Fitting a two-helix binder to a PorT family protein

How does a small helical protein hold on to a surface that is partly greasy and partly acidic? This site, on a PorT family protein from Chryseobacterium sp. SC28, mixes hydrophobic side chains with loops rich in aspartate. A binder of 66 residues has to cover the former without stranding the latter away from water or hydrogen-bond partners.

Target sequence: MKKIMLVGAIALFGAMNAQTKFGLKAGGNLSSVSNTEDNESKFGFYGGAFANMPLSASFNIQPELIYSGKGVSFDGAGDPRLNLDYISVPVFFQYEATPQFYLEAGPEFSFLISAKTKYDGASVDVKDSINGFDLGIGLGAGYNFTASFGANIRYVAGVTDILKDNEDDAYTNGVLQLGLTYTFQK

Starting binder: MSEKYKFFLKTLQRALKFLQERLAEVEKNGDDEEEIKKLEKELKEVEDMLMKFLKYVKEAEKEENN

This is the structural model for those sequences.
Amino acid sequence: MKKIMLVGAIALFGAMNAQTKFGLKAGGNLSSVSNTEDNESKFGFYGGAFANMPLSASFNIQPELIYSGKGVSFDGAGDPRLNLDYISVPVFFQYEATPQFYLEAGPEFSFLISAKTKYDGASVDVKDSINGFDLGIGLGAGYNFTASFGANIRYVAGVTDILKDNEDDAYTNGVLQLGLTYTFQK
Amino acid sequence: MSEKYKFFLKTLQRALKFLQERLAEVEKNGDDEEEIKKLEKELKEVEDMLMKFLKYVKEAEKEENN
């Protein structure tokens, strides 16, 4: 009995310590806001770091820390648009369908660092009218071309209102992301 | 009112409201003149943008007279 327990403890400890891989990701955002029909997507960027933590042979959990430029553009004279800059913490569960291809889903916790409206060449700060916290739920897929280098596509749908103290229908972020990943190898 | 402009207008209107409230609070305390001038400038910028955009929206909606 003691030998079985010791072997089990050593195997579990080894798996927990040996398998986490760190990496970097960066790419483009196409973002919009729900309930704003006939809006145009706003182009932005995301980038940051991740830790890929295997849970089993085919499943991982991947916390991330990224900058994410979100917002929305509107068709109209003066090029009206809203720029929302976040520091985001995605925490995605990944399923490795093959050694190279994975599907993923999870929450994204976002913290507002800047909010600007732009119209007719002017820019004004509207951070006071925007919630400082945004919760989203995302789905995505990725393909690893090598052990280190891959591509990722993700869509994140916000589930919390962008506007502070809004009593009407919620306005939520929607972001399509496409980018590259680099996973460090020892 | 057009749905596509509602969010943008609401964002500006709420920013205006919050700036007005903060300016009133700072003036009541009768302290930092620099902060008062800063808030007055920010308030005017938001007011100017809101007025310009409302004029645009009003003219865009004239064809919706029924």
């Amino acid at each position: 009995m003691k030998k079985i327990m010791l072997v089990g403890a050593i195997a579990l400890f080894g798996a927990m310590n040996a398998q986490t891989k760190f990496g970097l990701k960066a790419g483009g955002n196409l973002s919009s806001v729900s309930n704003t029909e006939d809006n145009e997507s706003k182009f932005g960027f995301y980038g940051g770091a991740f830790a890929n933590m295997p849970l089993s042979a085919s499943f991982n959990i991947q916390p991330e820390l990224i900058y994410s430029g979100k917002g929305v553009s509107f068709d109209g004279a003066g090029d009206p648009r809203l720029n929302l800059d976040y520091i985001s913490v995605p925490v995605f569960f990944q399923y490795e369908a093959t050694p190279q291809f994975y599907l993923e889903a999870g929450p994204e916790f976002s913290f507002l660092i800047s909010a600007k409206t732009k119209y007719d060449g002017a820019s004004v700060d509207v951070k006071d009218s925007i919630n400082g916290f945004d919760l989203g739920i995302g789905l995505g897929a990725g393909y690893n071309f090598t052990a280190s280098f891959g591509a990722n596509i993700r869509y994140v749908a916000g589930v919390t209102d962008i506007l502070k103290d809004n009593e009407d229908d919620a306005y939520t972020n929607g972001v399509l992301q496409l980018g590259l990943t680099y996973t460090f190898q020892k | 009112m057009s749905e596509k402009y509602k969010f943008f207008l609401k964002t500006l209107q709420r920013a205006l409201k919050f700036l007005q409230e903060r300016l009133a609070e700072v003036e009541k305390n009768g302290d930092d003149e620099e902060e008062i001038k800063k808030l007055e400038k920010e308030l005017k910028e938001v007011e100017d943008m809101l007025m310009k955009f409302l004029k645009y929206v009003k003219e865009a909606e004239k064809e919706e007279n029924n």

All structures here are computed, and each verdict on binding is a prediction drawn from the modelled interface, not a measurement. Every step changes binder residues in the running best and is judged against it.

Step 1. Does changing glutamate 42 to histidine reduce binding? Prediction: No, it increases it. Glu42, on the binder's second helix, has no steady contact. His42 rests against target Asp125 and hydrogen-bonds to its backbone, plausibly a better neighbour for an acid than another acid is. His42 enters the running best.

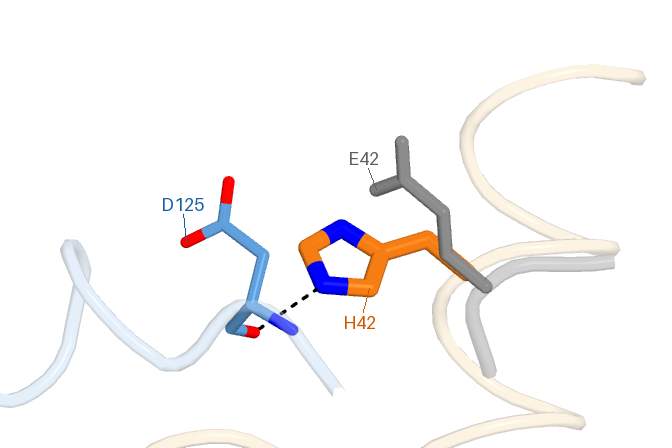
Glutamate 42 to histidine beside target Asp125, with the old side chain gray, the new one orange and target residues blue. These views use one predicted model apiece and draw its polar contacts as dashes; the description keeps to bonds found in a majority of the models.

Step 2. Does changing lysine 4 to glutamine and phenylalanine 7 to tyrosine enhance binding? Prediction: No, it reduces it. On the first helix, Gln4 settles against target Asp38, which Lys4 only grazes. Tyr7 keeps the phenylalanine's contacts with target Val33, Val72, Leu82, Leu163 and Tyr171 but loses Thr36. A hydroxyl may suit this greasy patch poorly, though the lost positive charge could also matter.

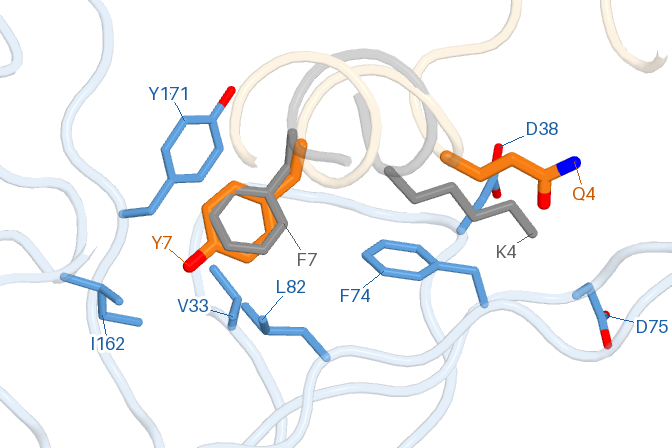
Lysine 4 to glutamine and phenylalanine 7 to tyrosine, with target Val33, Asp38, Leu82 and Tyr171.

Step 3. Does changing glutamate 3 to aspartate and valine 46 to glutamate weaken or strengthen the grip? Prediction: It weakens it. Glu3 only brushes the target, whereas Asp3 puts its charge close to target Glu37. Glu46 still lies on target Val124, but replaces a hydrophobic partner with a charged one. Either mismatch could be responsible.

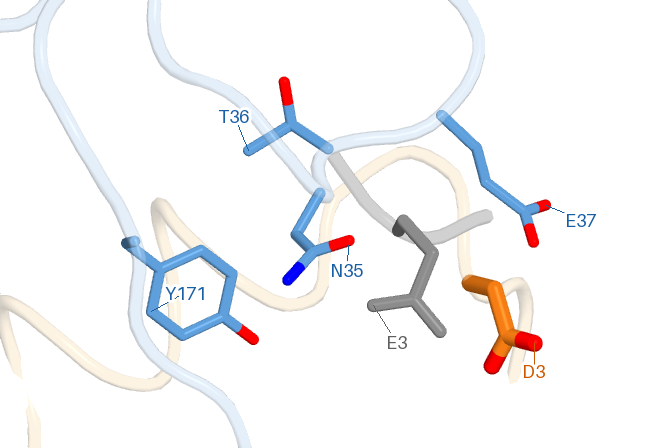
Glutamate 3 to aspartate near target Asn35, Thr36 and Glu37.

Step 4. Does binding get worse or better on changing glutamate 3 to histidine and methionine 49 to tyrosine? Prediction: Worse, most likely. His3 gains contact with target Glu37. Met49 lies across target Thr117 to Tyr119 and Ala122 to Val124; Tyr49 keeps most of this and adds backbone hydrogen bonds. However, binder Leu12 loses target Thr117, and binder Lys52 loses Tyr119 and its salt bridge to Asp120. The rigid ring may unsettle its neighbours.

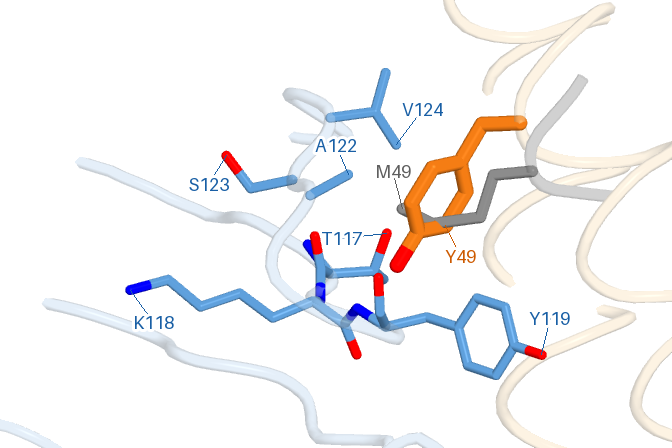
Methionine 49 to tyrosine against target Thr117, Lys118, Tyr119 and Val124.

Step 5. Does changing phenylalanine 7 to lysine and valine 46 to tyrosine help or hurt? Prediction: It hurts badly. The old residues cover the greasy patch and target Val124 respectively, but the variant cannot be placed reliably, so its contacts are unknown. Burying a charge at position 7 is a plausible cause, as is extra bulk at 46.

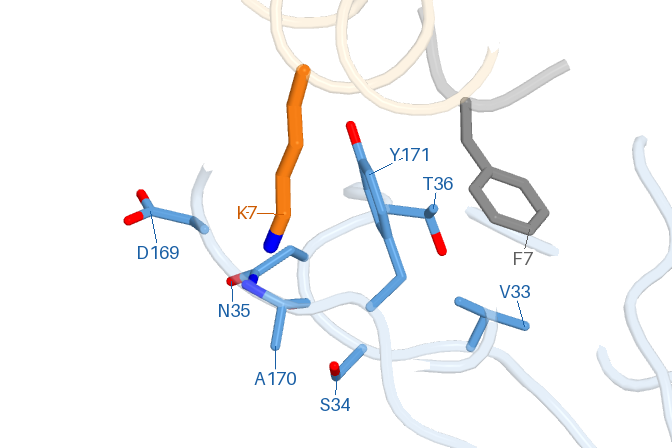
Phenylalanine 7 to lysine, with the variant laid onto the earlier design's pose near target Val33, Thr36 and Tyr171.

Step 6. How do phenylalanine 7 to leucine and glutamate 61 to alanine look for binding? Prediction: Promising, as binding improves. Leu7 keeps target Val33, Thr36, Leu163 and Tyr171, trading Val72 and Leu82 for Phe74. Binder Tyr5 also reaches Phe74, and binder Lys4 hydrogen-bonds to the backbone of target Asp75. Leucine may let the helix sit better, although position 61, without steady contact either way, could contribute indirectly. Both changes carry forward.

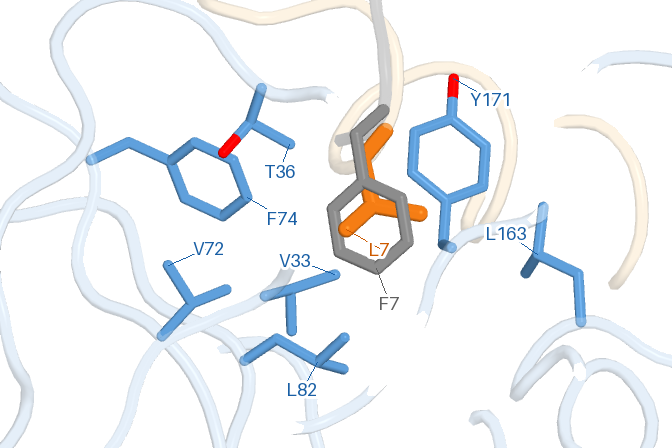
Phenylalanine 7 to leucine among target Val33, Thr36, Phe74, Leu163 and Tyr171.

Step 7. Does changing phenylalanine 8 to leucine and phenylalanine 18 to methionine reduce binding? Prediction: Yes, it does. Leu8 keeps target Phe74 and Pro80 and picks up Leu82, but gives up Arg81 and Thr117. Met18 touches target Asp128, just as Phe18 does. The broad ring at position 8 seems the likelier loss.

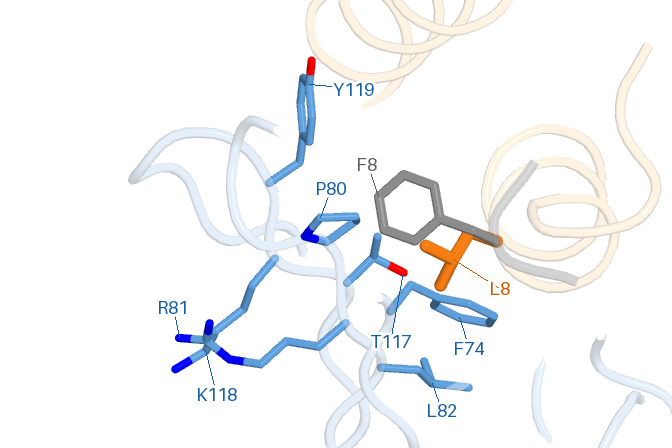
Phenylalanine 8 to leucine beside target Phe74, Pro80, Arg81, Leu82 and Thr117.

Step 8. Does changing histidine 42 to glutamine and glutamate 45 to aspartate enhance binding? Prediction: No, binding falls. Gln42 loses both the histidine's packing on target Asp125 and its hydrogen bond. Position 45 only skims target Val124 with either acid, so suspicion falls on position 42.

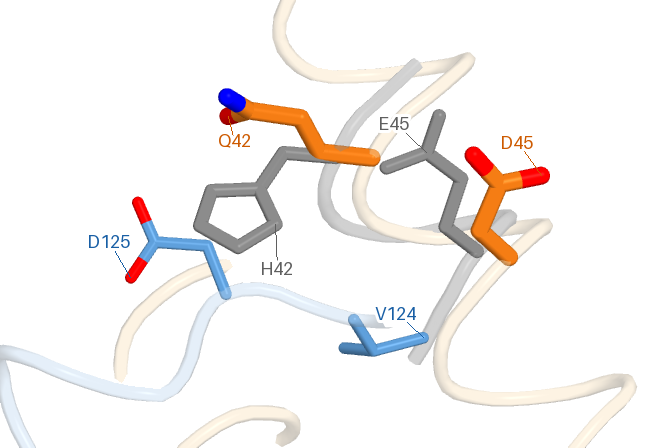
Histidine 42 to glutamine and glutamate 45 to aspartate, near target Val124 and Asp125.

Step 9. Is the grip weakened or strengthened by alanine 15 to glutamine and phenylalanine 18 to tyrosine? Prediction: It is strengthened. Ala15 touches target Val126 and bonds to Ser129 through its own backbone. Gln15 keeps both and adds hydrogen bonds to the side chains and backbones of target Asp128 and Ser129. Tyr18 stays on Asp128. An amide, able to donate and accept, probably suits this polar loop, but the two changes are not separated. Both are kept.

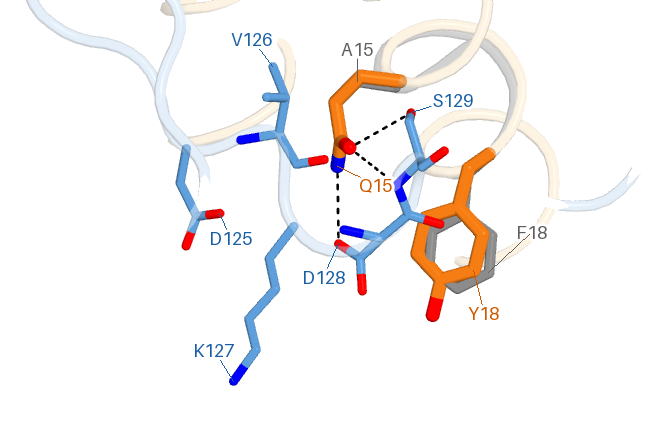
Alanine 15 to glutamine and phenylalanine 18 to tyrosine, with target Val126, Asp128 and Ser129.

Step 10. Is binding worse or better with lysine 4 to serine and leucine 7 to valine? Prediction: Probably worse. Ser4 touches target Glu40 and Phe74 but lacks the lysine's hydrogen bond to Asp75. Of the leucine's partners, Val7 retains only target Tyr171. Both replacements appear too short for the old contacts.

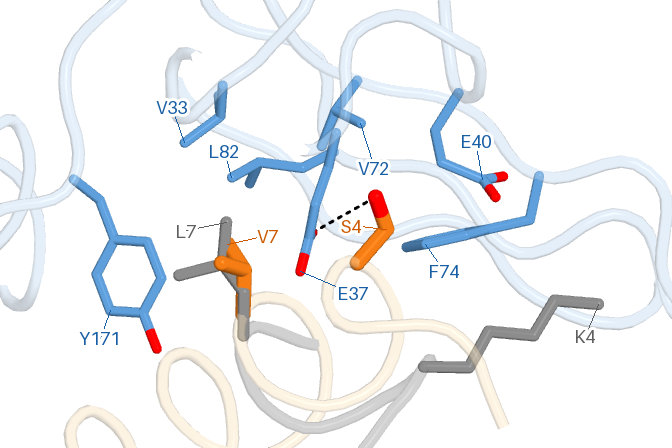
Lysine 4 to serine and leucine 7 to valine, near target Val33, Glu40, Phe74 and Tyr171.

Step 11. Does changing arginine 22 to glutamate and histidine 42 to methionine help or hurt? Prediction: It hurts. Met42 hardly reaches target Asp125, and its side chain cannot donate the histidine's hydrogen bond. Position 22 has no steady contact before or after, although reversing its charge could matter near so acidic a surface.

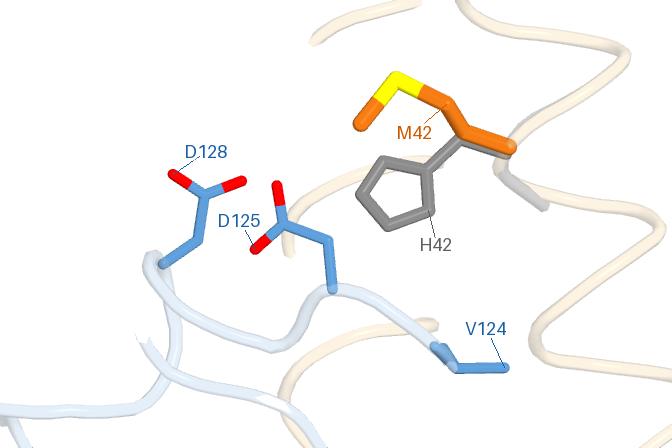
Histidine 42 to methionine near target Val124, Asp125 and Asp128.

Step 12. How does glutamine 15 to arginine look for binding? Prediction: Very poor, with a large loss. Arg15 forms a salt bridge with target Asp128 and bonds to the backbone of Asp125. Yet the glutamine's hydrogen-bond network and its contact with target Val126 vanish, and binder His42 loses Asp125. The longer side chain apparently displaces more than its charge repays.

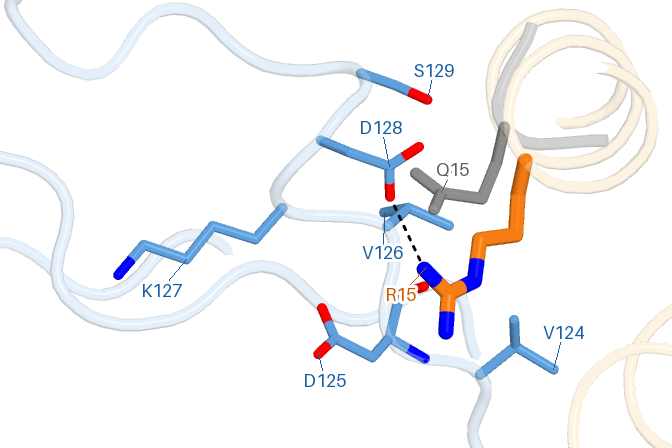
Glutamine 15 to arginine beside target Asp125, Val126, Asp128 and Ser129.

Step 13. Does changing methionine 1 to serine and threonine 11 to isoleucine reduce binding? Prediction: No, it increases it. Thr11 packs only against target Val126, while Ile11 also reaches Leu82, Ile130 and Leu163. Filling this hydrophobic space probably outweighs the bond that binder Gln15 loses to the backbone of target Asp128. Position 1 makes no steady contact in either form. Both changes join the running best.

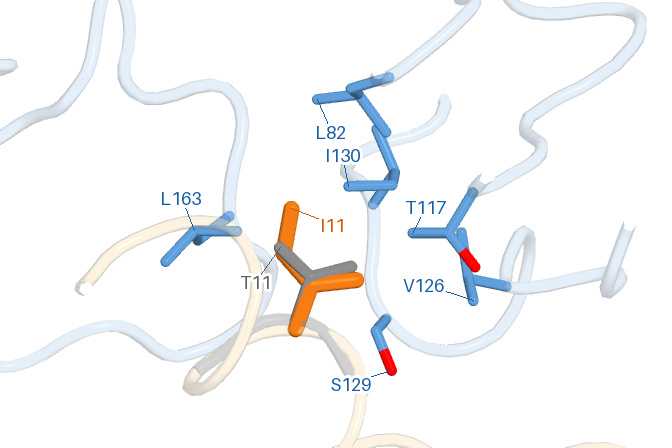
Threonine 11 to isoleucine among target Leu82, Val126, Ile130 and Leu163.

Step 14. Does changing valine 46 to threonine and glutamate 63 to alanine enhance binding? Prediction: No, binding is about the same. Threonine has nearly valine's shape and keeps the contact with target Val124, while neither residue at 63 engages the target steadily. The running best stands.

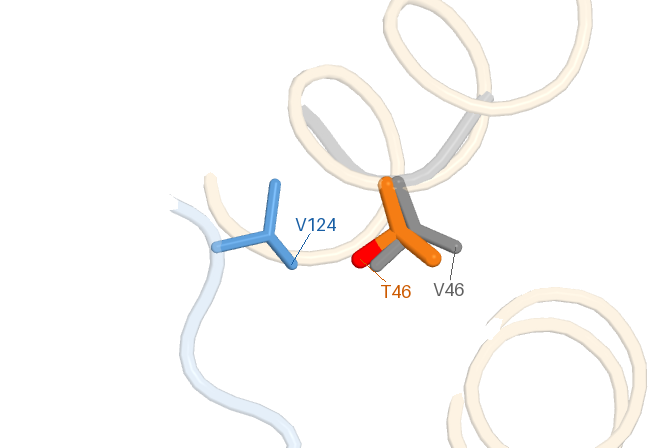
Valine 46 to threonine against target Val124.

Step 15. Does changing lysine 52 to serine and tyrosine 56 to phenylalanine weaken or strengthen the grip? Prediction: Neither, it is essentially unchanged. Ser52 loses the salt bridge to target Asp120 and only grazes Tyr119. Phe56 stays on target Ala77 without the tyrosine's hydrogen bond. Perhaps water competes well for these polar partners. Neither change is kept.

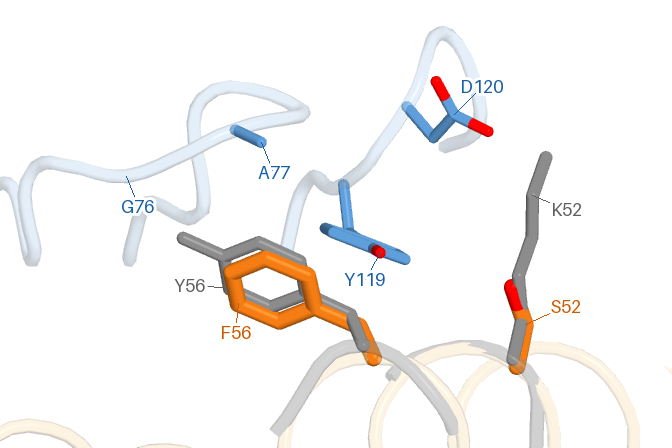
Lysine 52 to serine and tyrosine 56 to phenylalanine, with target Ala77, Tyr119 and Asp120.

Step 16. Does binding get worse or better with tyrosine 56 to phenylalanine alone? Prediction: Most likely neither. The ring keeps target Ala77 and gains Tyr119, while the bond to the Ala77 backbone goes. The hydroxyl looks dispensable and, comparing with step 15, so does the salt bridge from binder Lys52. The running best retains Tyr56.

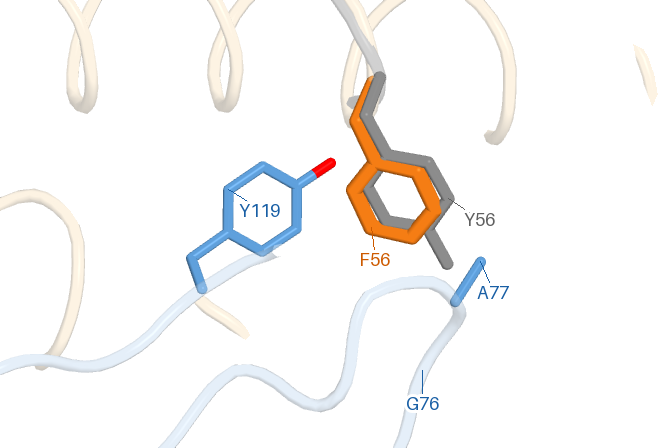
Tyrosine 56 to phenylalanine near target Gly76, Ala77 and Tyr119.

The best design overall comes from step 13 and carries Ser1, Leu7, Ile11, Gln15, Tyr18, His42 and Ala61. It is predicted to bind far better than the starting design, with a confidently modelled interface.

Final binder: SSEKYKLFLKILQRQLKYLQERLAEVEKNGDDEEEIKKLEKHLKEVEDMLMKFLKYVKEAAKEENN

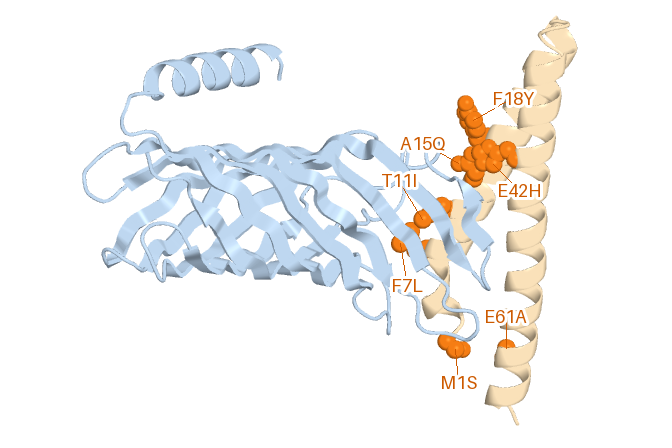
The whole final complex, with the target pale blue, the binder pale orange and side chains that differ from the start as orange spheres.

So what does this target want? The predictions favor a hydrophobic face on the binder's first helix: leucine at 7 and isoleucine at 11 around target Leu163, and phenylalanine at 8 across target Phe74 and Pro80. On the second helix, they favor methionine at 49 and a compact residue at 46 over target Val124, with either ring tried at 56.

For the polar rim, they favor glutamine at 15 for target Asp128 and Ser129, and histidine at 42 for Asp125. Binder Lys4, Lys10 and Arg14 also meet acidic loops in the final model, though the last two are never varied.

The clearest thing to avoid is arginine at 15. On the less certain evidence of paired changes, the predictions also disfavor polar, charged or undersized side chains at 7, a smaller residue at 8, tyrosine at 46 or 49, and an acid at 46 or pressed against target Glu37.